Mutating an antibody Fv against an ACT domain-containing protein

The starting design was an antibody Fv set against the helices and loops of an ACT domain-containing protein from Nitrososphaerota. None of these binders was made or assayed, so all structures and binding effects are predictions.

Target sequence: MSRRRLLVRLSNSYEAVLKLLLFAKQGRISLRELHLKSDDDEISAEMVVEAPPEKVDWFVKKASGSPIVIECRSLE

Starting design: VH: QVQLQQSGAELVKPGASVKISCKASGYTSTYYDMNWVKQRPGKGLEWIGQIRPRSGITNYNGKFKGKATLTADKSSSTAYMQFSSLTSEDSAVYFCARTHGGGSDGLVYWGQGTTLTVSS VL: DIQMTQTTSSLSASLGDRVSISCRASQDIVGFLNWYQQKPDGTVKLLIHYTSTLQSGVPSRFSGSGFGTDYSLTITNLEQEDIATYFCQQYLDNPYTFGAGTKLEIK

The two are predicted to dock like this:
């Protein structure tokens, strides 16, 4: 199990948030915290997740390859 | 009200490069995604990729990565798609199509299409 | 890649009919599905986004439904202007993919 803090910049839409959460569910990622802020351009998501390191790495790669994700990076 | 005008038909030789333009008018926001779609005669549609003109960030269909390059010029409201190393498989009609605003994945506005013919 | 299948390539119907066009995804796309109309002159128009949301300016005789892997576009009271090819498109995952299209003809 690995606890990671992720910063995710998303397209400003409900669909972008829905897709992010679906990716987390698909990866069986335990979501500990989710903080969302939006402006006219983007949604900023700060996620604290807990899962085996390979699943967290899969999630970051999956999100980073999605058109709705502007940026996804790990802080830890 | 948003209109997309694409550059005219292209007839090119194999191995050449081509740059197709798509100019937007009637809209003042830069919060949208410009997409490019390929349609070969009698075939379905293939998504090539998208660009966010405001940031320049691109996302490609892996099939077209290295083949197509998407750019945009915010000052002229024009998006570009450049192909390199053209082959006969690249002969198709190419559409630019865009979302209404940022974050929408529906392609609300479509250009008229640009026919590209790659012939020896 | 998520494959989108429209098993009916061509459909013939009469004015005033009700028709349905099917689209099936190779995996659950969770409603991330659009429908497009391409007229014979090549012009393309978004009809429906996210399964069932009718795009502004599209007649209410168009509707969409489905969930999971199975989706459909329904046209009631068929009119001459509905002669077109209809494409579904998934936008859940990169690459976004289209069905092969269903050509609607009026007999």
């Amino acid at each position: 199990m690995s606890r990671r803090r992720l910063l995710v910049r998303l397209s400003n839409s409900y669909e972008a948030v829905l897709k992010l959460l679906l990716f987390a569910k698909q990866g069986r990622i335990s979501l500990r915290e989710l903080h969302l802020k939006s402006d006219d351009d983007e949604i900023s998501a700060e996620m604290v997740v807990e899962a085996p390191p390979e699943k967290v790495d899969w999630f970051v790669k999956k999100a980073s390859g999605s058109p709705i994700v502007i940026e996804c990076r790990s802080l830890e | 009200q948003v209109q997309l005008q694409q550059s005219g038909a292209e007839l090119v030789k194999p191995g050449a490069s081509v740059k197709i333009s798509c100019k937007a008018s009637g809209y003042t926001s830069t919060y949208y995604d410009m997409n490019w779609v390929k349609q070969r005669p009698g075939k379905g549609l293939e998504w090539i990729g998208q660009i966010r003109p405001r940031s320049g960030i691109t996302n490609y269909n892996g099939k077209f990565k290295g083949k197509a390059t998407l750019t945009a010029d915010k000052s002229s409201s024009t998006a570009y798609m450049q192909f390199s190393s053209l082959t006969s498989e690249d002969s198709a009609v190419y559409f630019c199509a865009r979302t209404h605003g940022g974050g929408s994945d529906g392609l609300v506005y479509w250009g008229q299409g640009t026919t590209l013919t790659v012939s020896s | 890649d998520i494959q989108m299948t429209q098993t009916t390539s061509s459909l013939s119907a009469s004015l005033g009919d009700r028709v349905s066009i099917s689209c099936r995804a190779s995996q659950d796309i969770v409603g991330f599905l659009n429908w497009y109309q391409q007229k014979p002159d090549g012009t393309v128009k978004l009809l429906i986004h996210y399964t069932s949301t009718l795009q502004s300016g599209v007649p209410s005789r168009f509707s969409g439904s489905g969930f999971g892997t199975d989706y459909s576009l329904t046209i009631t009271n068929l009119e001459q202007e509905d002669i077109a090819t209809y494409f579904c498109q998934q936008y859940l995952d990169n690459p976004y993919t289209f069905g092969a299209g269903t050509k609607l003809e009026i007999k």

Binder residues are marked VH or VL and numbered sequentially along each chain, without an antibody numbering scheme. Unmarked residues belong to the target.

VL Val30, VL Phe32 and VL Tyr91 lay against a target helix bearing Glu15, Lys19 and Leu22, and VH Asp105 formed a salt bridge with Lys19. Pro67, in a target loop, was surrounded by VH Trp47, VH Gln50, VH Asn59 and VL Tyr96. Elsewhere, VH Arg52 hydrogen-bonded to Ser11, VH Arg54 paired with Asp41, and VL Asp93 paired with Lys62. Each subsequent design was made from, and compared with, the best one so far, called the incumbent.

1. VH Asp105→Tyr was predicted to impair binding severely. In CDR-H3, the aspartate had offered a negative charge to Lys19, whereas the tyrosine variant could not be placed reliably on the target. Losing the charge and adding a bulky ring may both have contributed.

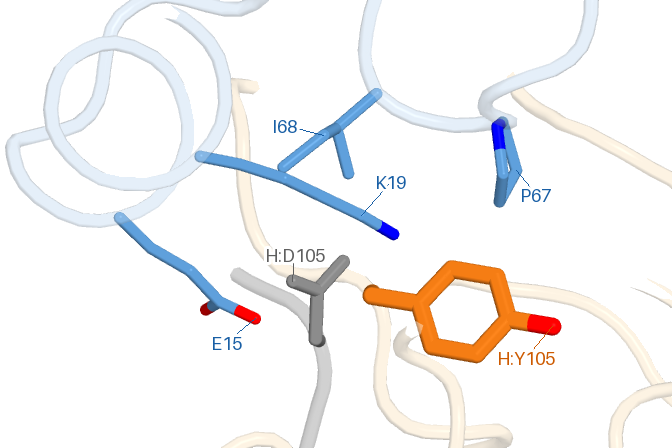
VH Asp105→Tyr, with the old side chain in gray, the new one in orange, and target residues Glu15, Lys19, Pro67 and Ile68 in blue. The close-ups each come from a single predicted structure, whose polar contacts are dashed; the text goes by what most predictions agree on, which may be fewer bonds.

2. VH Tyr31→Phe left predicted affinity about the same. The CDR-H1 tyrosine had rested against Asp41, while phenylalanine, lacking only the hydroxyl, kept no consistent contact with the target. That contact apparently contributed little, and the starting design remained the incumbent.

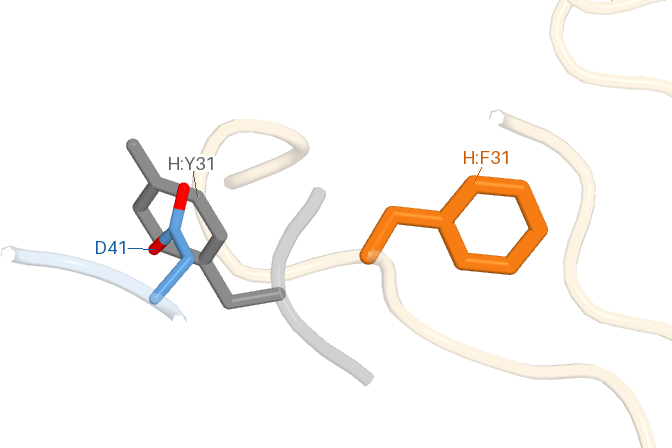
VH Tyr31→Phe beside target Asp41.

3. With VL Phe32→Lys, the modelled interaction got much weaker. The CDR-L1 ring had covered Glu15, Lys19 and Leu22, and no dependable binding arrangement emerged for its replacement. Lysine might in principle pair with Glu15, but it probably sacrificed a broad packing surface while bringing positive charge near Lys19.

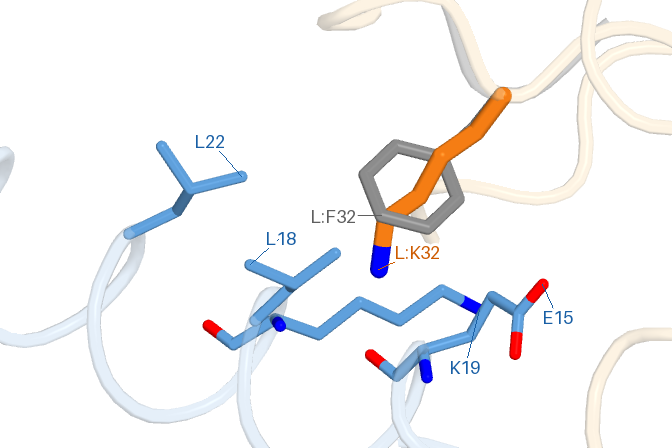
VL Phe32→Lys, laid onto the earlier design's pose, with target Glu15, Leu18, Lys19 and Leu22.

4. VH Asp105→Asn lowered predicted affinity. Asparagine is close to aspartate in size but is neutral and cannot form the salt bridge to Lys19. This variant's position on the target was also uncertain. The penalty was smaller than with tyrosine, but it suggested that the charge itself mattered.

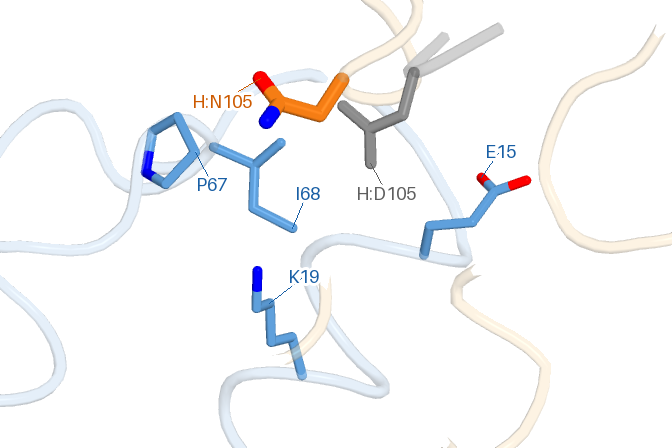
VH Asp105→Asn near target Glu15, Lys19, Pro67 and Ile68.

5. VH Asp105→Glu was predicted to improve binding, and this design became the incumbent. Glutamate kept the salt bridge to Lys19 and added packing against Ile68, while the framework residue VL His49 gained a hydrogen bond to Glu15. The longer side chain also came near the like charge of Glu15, but the added contacts apparently outweighed any repulsion.

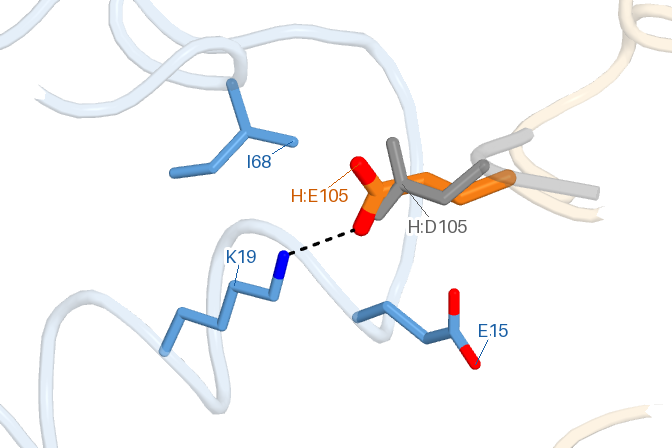
VH Asp105→Glu with target Glu15, Lys19 and Ile68.

6. For VL Tyr96→His, predicted affinity was lower. This CDR-L3 tyrosine had both packed on Pro67 and hydrogen-bonded to Lys19, linking the target's loop and helix. Histidine retained the proline contact but lost the hydrogen bond, probably because its smaller ring could not reach as far as the tyrosine hydroxyl.

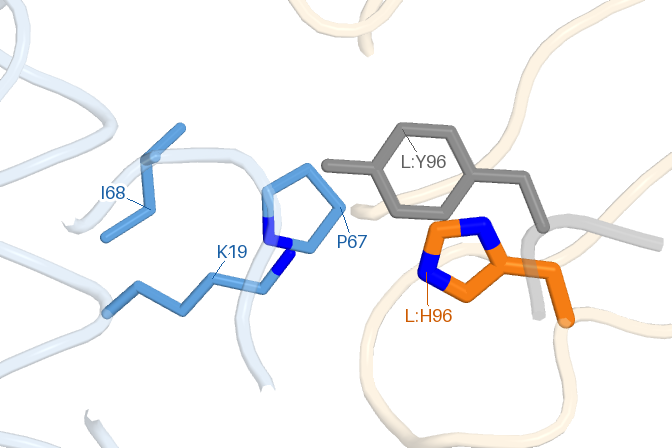
VL Tyr96→His with target Lys19, Pro67 and Ile68.

7. VL Tyr96→Val weakened the modelled interaction. The short, branched side chain held on to neither Lys19 nor Pro67, and VL Tyr91 also stopped packing against Glu15. Together with the histidine result, this suggested that the position needed both a ring and a polar tip with enough reach. Tyrosine stayed.

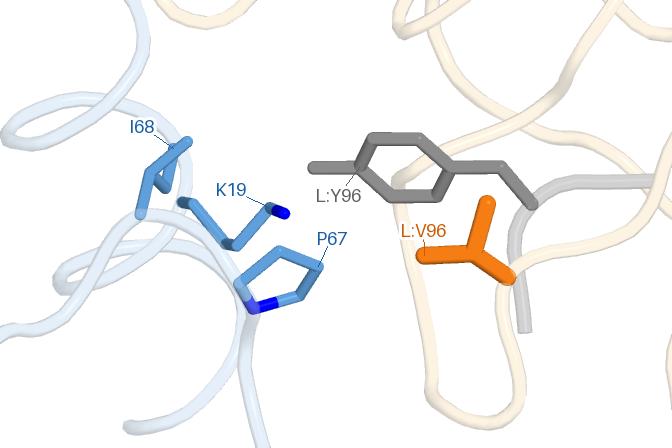
VL Tyr96→Val with target Lys19, Pro67 and Ile68.

8. VL Phe32→Ile was predicted to impair binding. Isoleucine still touched Lys19 but gave up the ring's contacts with Glu15 and Leu22. The hydrogen bond from VL His49 to Glu15 disappeared too, as did the close approach of VH Glu105 to that residue. Hydrophobic character alone seemed insufficient here.

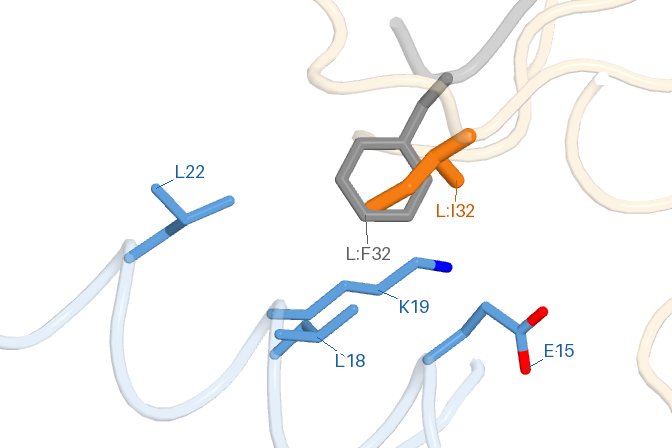
VL Phe32→Ile with target Glu15, Leu18, Lys19 and Leu22.

9. With VL Phe32→Leu, predicted affinity fell. Leucine packed against Glu15 and Lys19 but missed Leu22. VL Tyr91 lost a hydrogen bond that it made to Glu15 in the incumbent, and VH Glu105 no longer sat near Glu15. Phenylalanine was kept, its broad, flat ring apparently suiting this helix better than lysine or either aliphatic side chain.

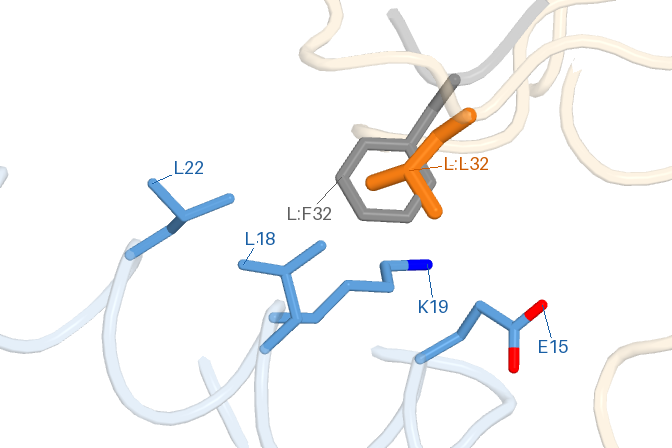
VL Phe32→Leu with target Glu15, Leu18, Lys19 and Leu22.

10. VL Val30→Phe strengthened the modelled interaction and joined VH Glu105 in the incumbent. Both the old and the new CDR-L1 side chain packed on Leu22, so no new partner accounted for the gain. A plausible inference is that the larger ring buried more of the leucine's nonpolar surface.

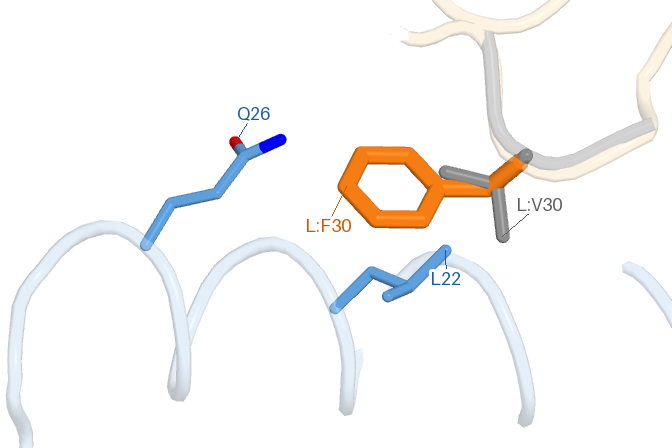
VL Val30→Phe with target Leu22 and Gln26.

11. VH Ser104→Asn made no appreciable difference to predicted affinity. The CDR-H3 serine had no persistent contact with the target, and asparagine only grazed Ser13. Exchanging small polar residues at the fringe of the interface seemed to offer little, and the mutation was not carried forward.

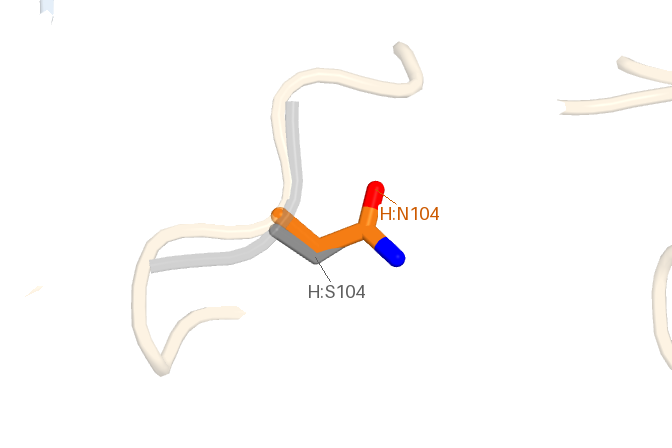
VH Ser104→Asn, with no target residue near enough to be drawn.

12. VH Glu105→Asp, a return to the original residue, was predicted to impair binding. Glutamate had engaged Lys19 and Ile68, but aspartate now made no lasting contact, although it had reached Lys19 in the starting design. CDR-H2 was affected too: VH Arg52 exchanged its hydrogen bond to Ser11 for one to the Pro67 backbone, VH Arg54 lost its salt bridge to Asp41, and VH Asn59 left Pro67. Glutamate was retained, its extra methylene perhaps helping to seat the wider interface.

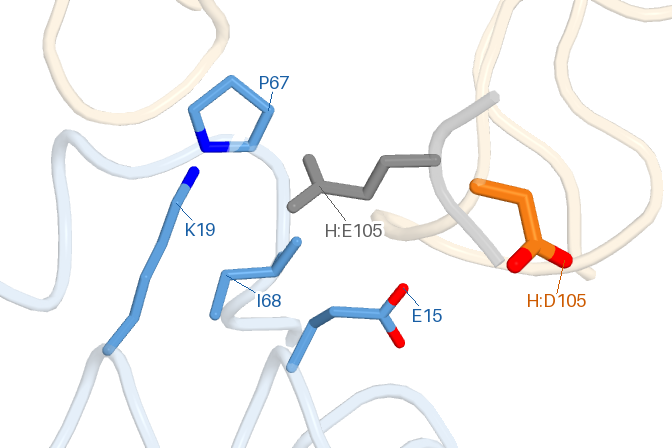
VH Glu105→Asp with target Glu15, Lys19, Pro67 and Ile68.

13. VH Asn59→Tyr raised predicted affinity, giving a new incumbent that also carried VH Glu105 and VL Phe30. The CDR-H2 asparagine had touched only Pro67. Tyrosine packed against both Ser66 and Pro67 and hydrogen-bonded to the backbone of Val69. Aromatic rings often stack well on proline, and this one probably benefited from also reaching a polar backbone group.

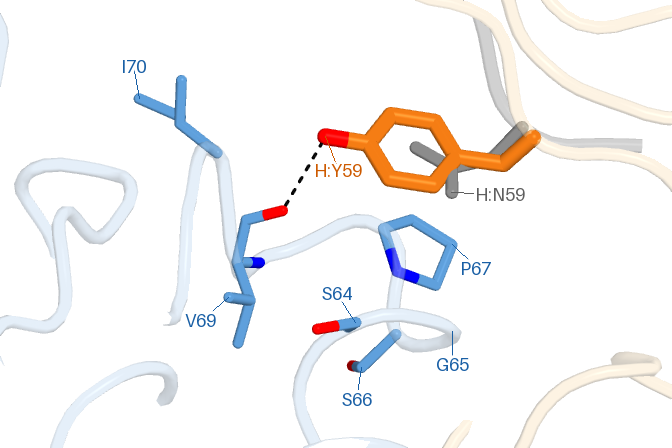
VH Asn59→Tyr along target Ser64, Gly65, Ser66, Pro67, Val69 and Ile70.

14. After VL Asp93→Asn, the modelled interaction was essentially unchanged. The salt bridge from CDR-L3 to Lys62 became a hydrogen bond, and the backbone of VH Gly103 recovered a hydrogen bond to Ser13 seen in the starting design. A neutral polar partner appeared adequate for Lys62, in contrast to the result at VH position 105. The incumbent kept its aspartate.

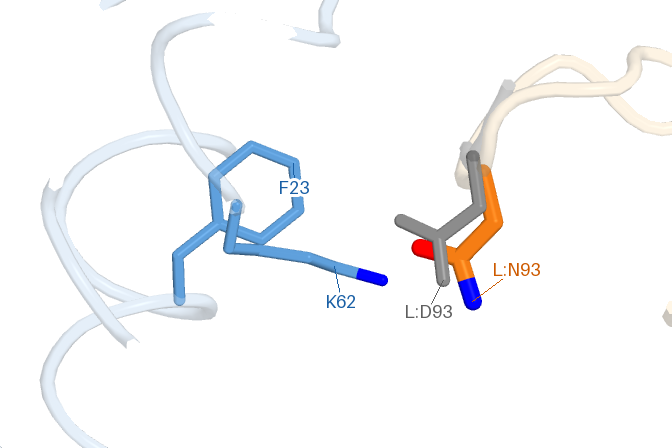
VL Asp93→Asn with target Phe23 and Lys62.

15. VH Asp33→Trp lowered predicted affinity. The CDR-H1 aspartate had made no regular target contact, whereas tryptophan hydrogen-bonded to Ser11. VH Arg52 lost its own bond to Ser11 and formed salt bridges with Asp41 and Glu42, VH Gln50 bonded to the Pro67 backbone, and VH Glu105 no longer lay near Glu15. These mostly favorable-looking changes did not explain the decline, though the bulky indole may have disturbed its neighbors.

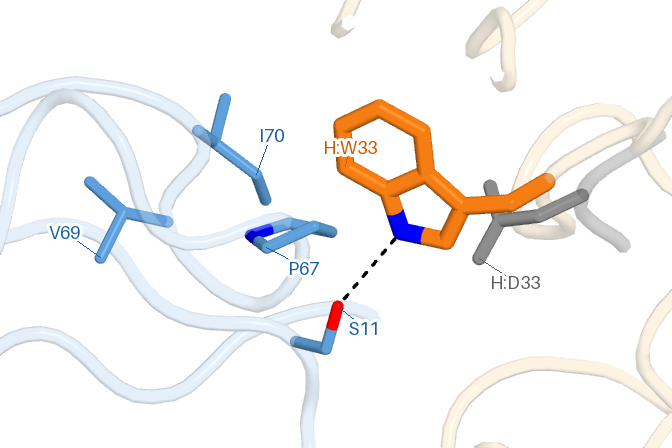
VH Asp33→Trp with target Ser11, Pro67, Val69 and Ile70.

16. VH Leu107→Met was predicted to impair binding. Neither side chain made sustained contact with the target, so the interface offered no direct explanation. Leucine may have supported the shape of CDR-H3 better than the more flexible methionine, and it was retained.

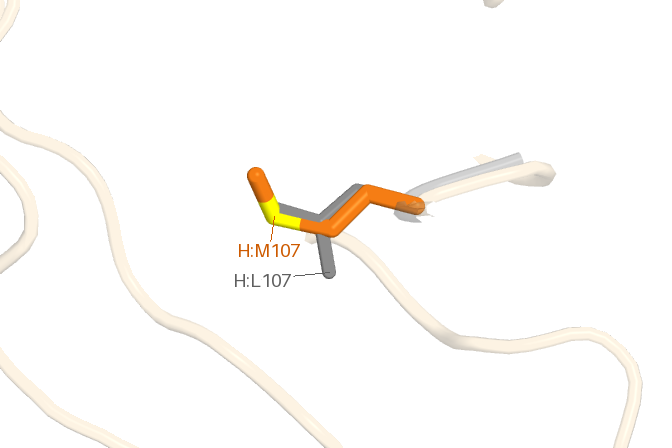
VH Leu107→Met, with no target residue within drawing range.

The best design overall was design 13, which combined VH Asn59→Tyr/VH Asp105→Glu/VL Val30→Phe. Its predicted affinity was much higher than that of the starting design, and its interface was modelled with confidence.

Final design: VH: QVQLQQSGAELVKPGASVKISCKASGYTSTYYDMNWVKQRPGKGLEWIGQIRPRSGITYYNGKFKGKATLTADKSSSTAYMQFSSLTSEDSAVYFCARTHGGGSEGLVYWGQGTTLTVSS VL: DIQMTQTTSSLSASLGDRVSISCRASQDIFGFLNWYQQKPDGTVKLLIHYTSTLQSGVPSRFSGSGFGTDYSLTITNLEQEDIATYFCQQYLDNPYTFGAGTKLEIK

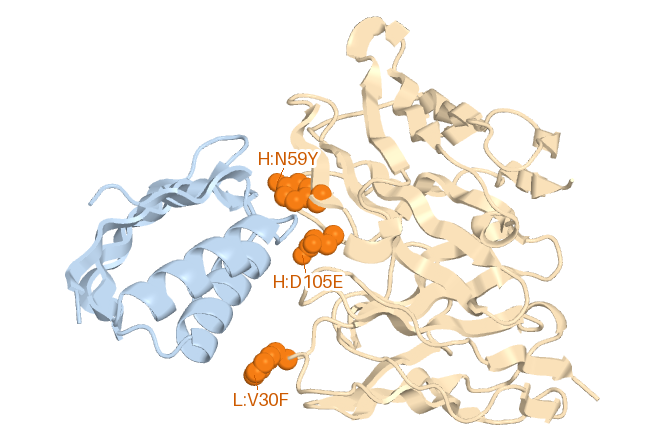
The whole final complex, with the target in pale blue, the binder in pale orange, and side chains that differ from the start as orange spheres.

Against this target, the predictions favored a binder that held both the Glu15–Leu22 helix and the loop around Pro67. On the helix, they favored phenylalanine at VL 30 against Leu22 and at VL 32 against Glu15 and Lys19. Lys19 was best served by a long acidic side chain, VH Glu105, and by the hydroxyl of VL Tyr96. At the loop, tyrosines at VH 59 and VL 96 supplied rings against Pro67, with the former also reaching the Val69 backbone.

The final model also included VH Trp47 on Pro67, VL His49 and VL Tyr91 at Glu15, VL Asn94 at Gly65, VH Arg52 at Ser11 and Ile70, and VH Arg54 at Asp41, though none of these binder residues was varied. Conservative changes at VH 31, VH 104 and VL 93 were tolerated without predicted gain.

The predictions argued against shortening or neutralizing VH Glu105 and against replacing VL Phe32 with an aliphatic or, especially, a positive side chain. They also disfavored smaller residues at VL 96, tryptophan at VH 33 and methionine at VH 107.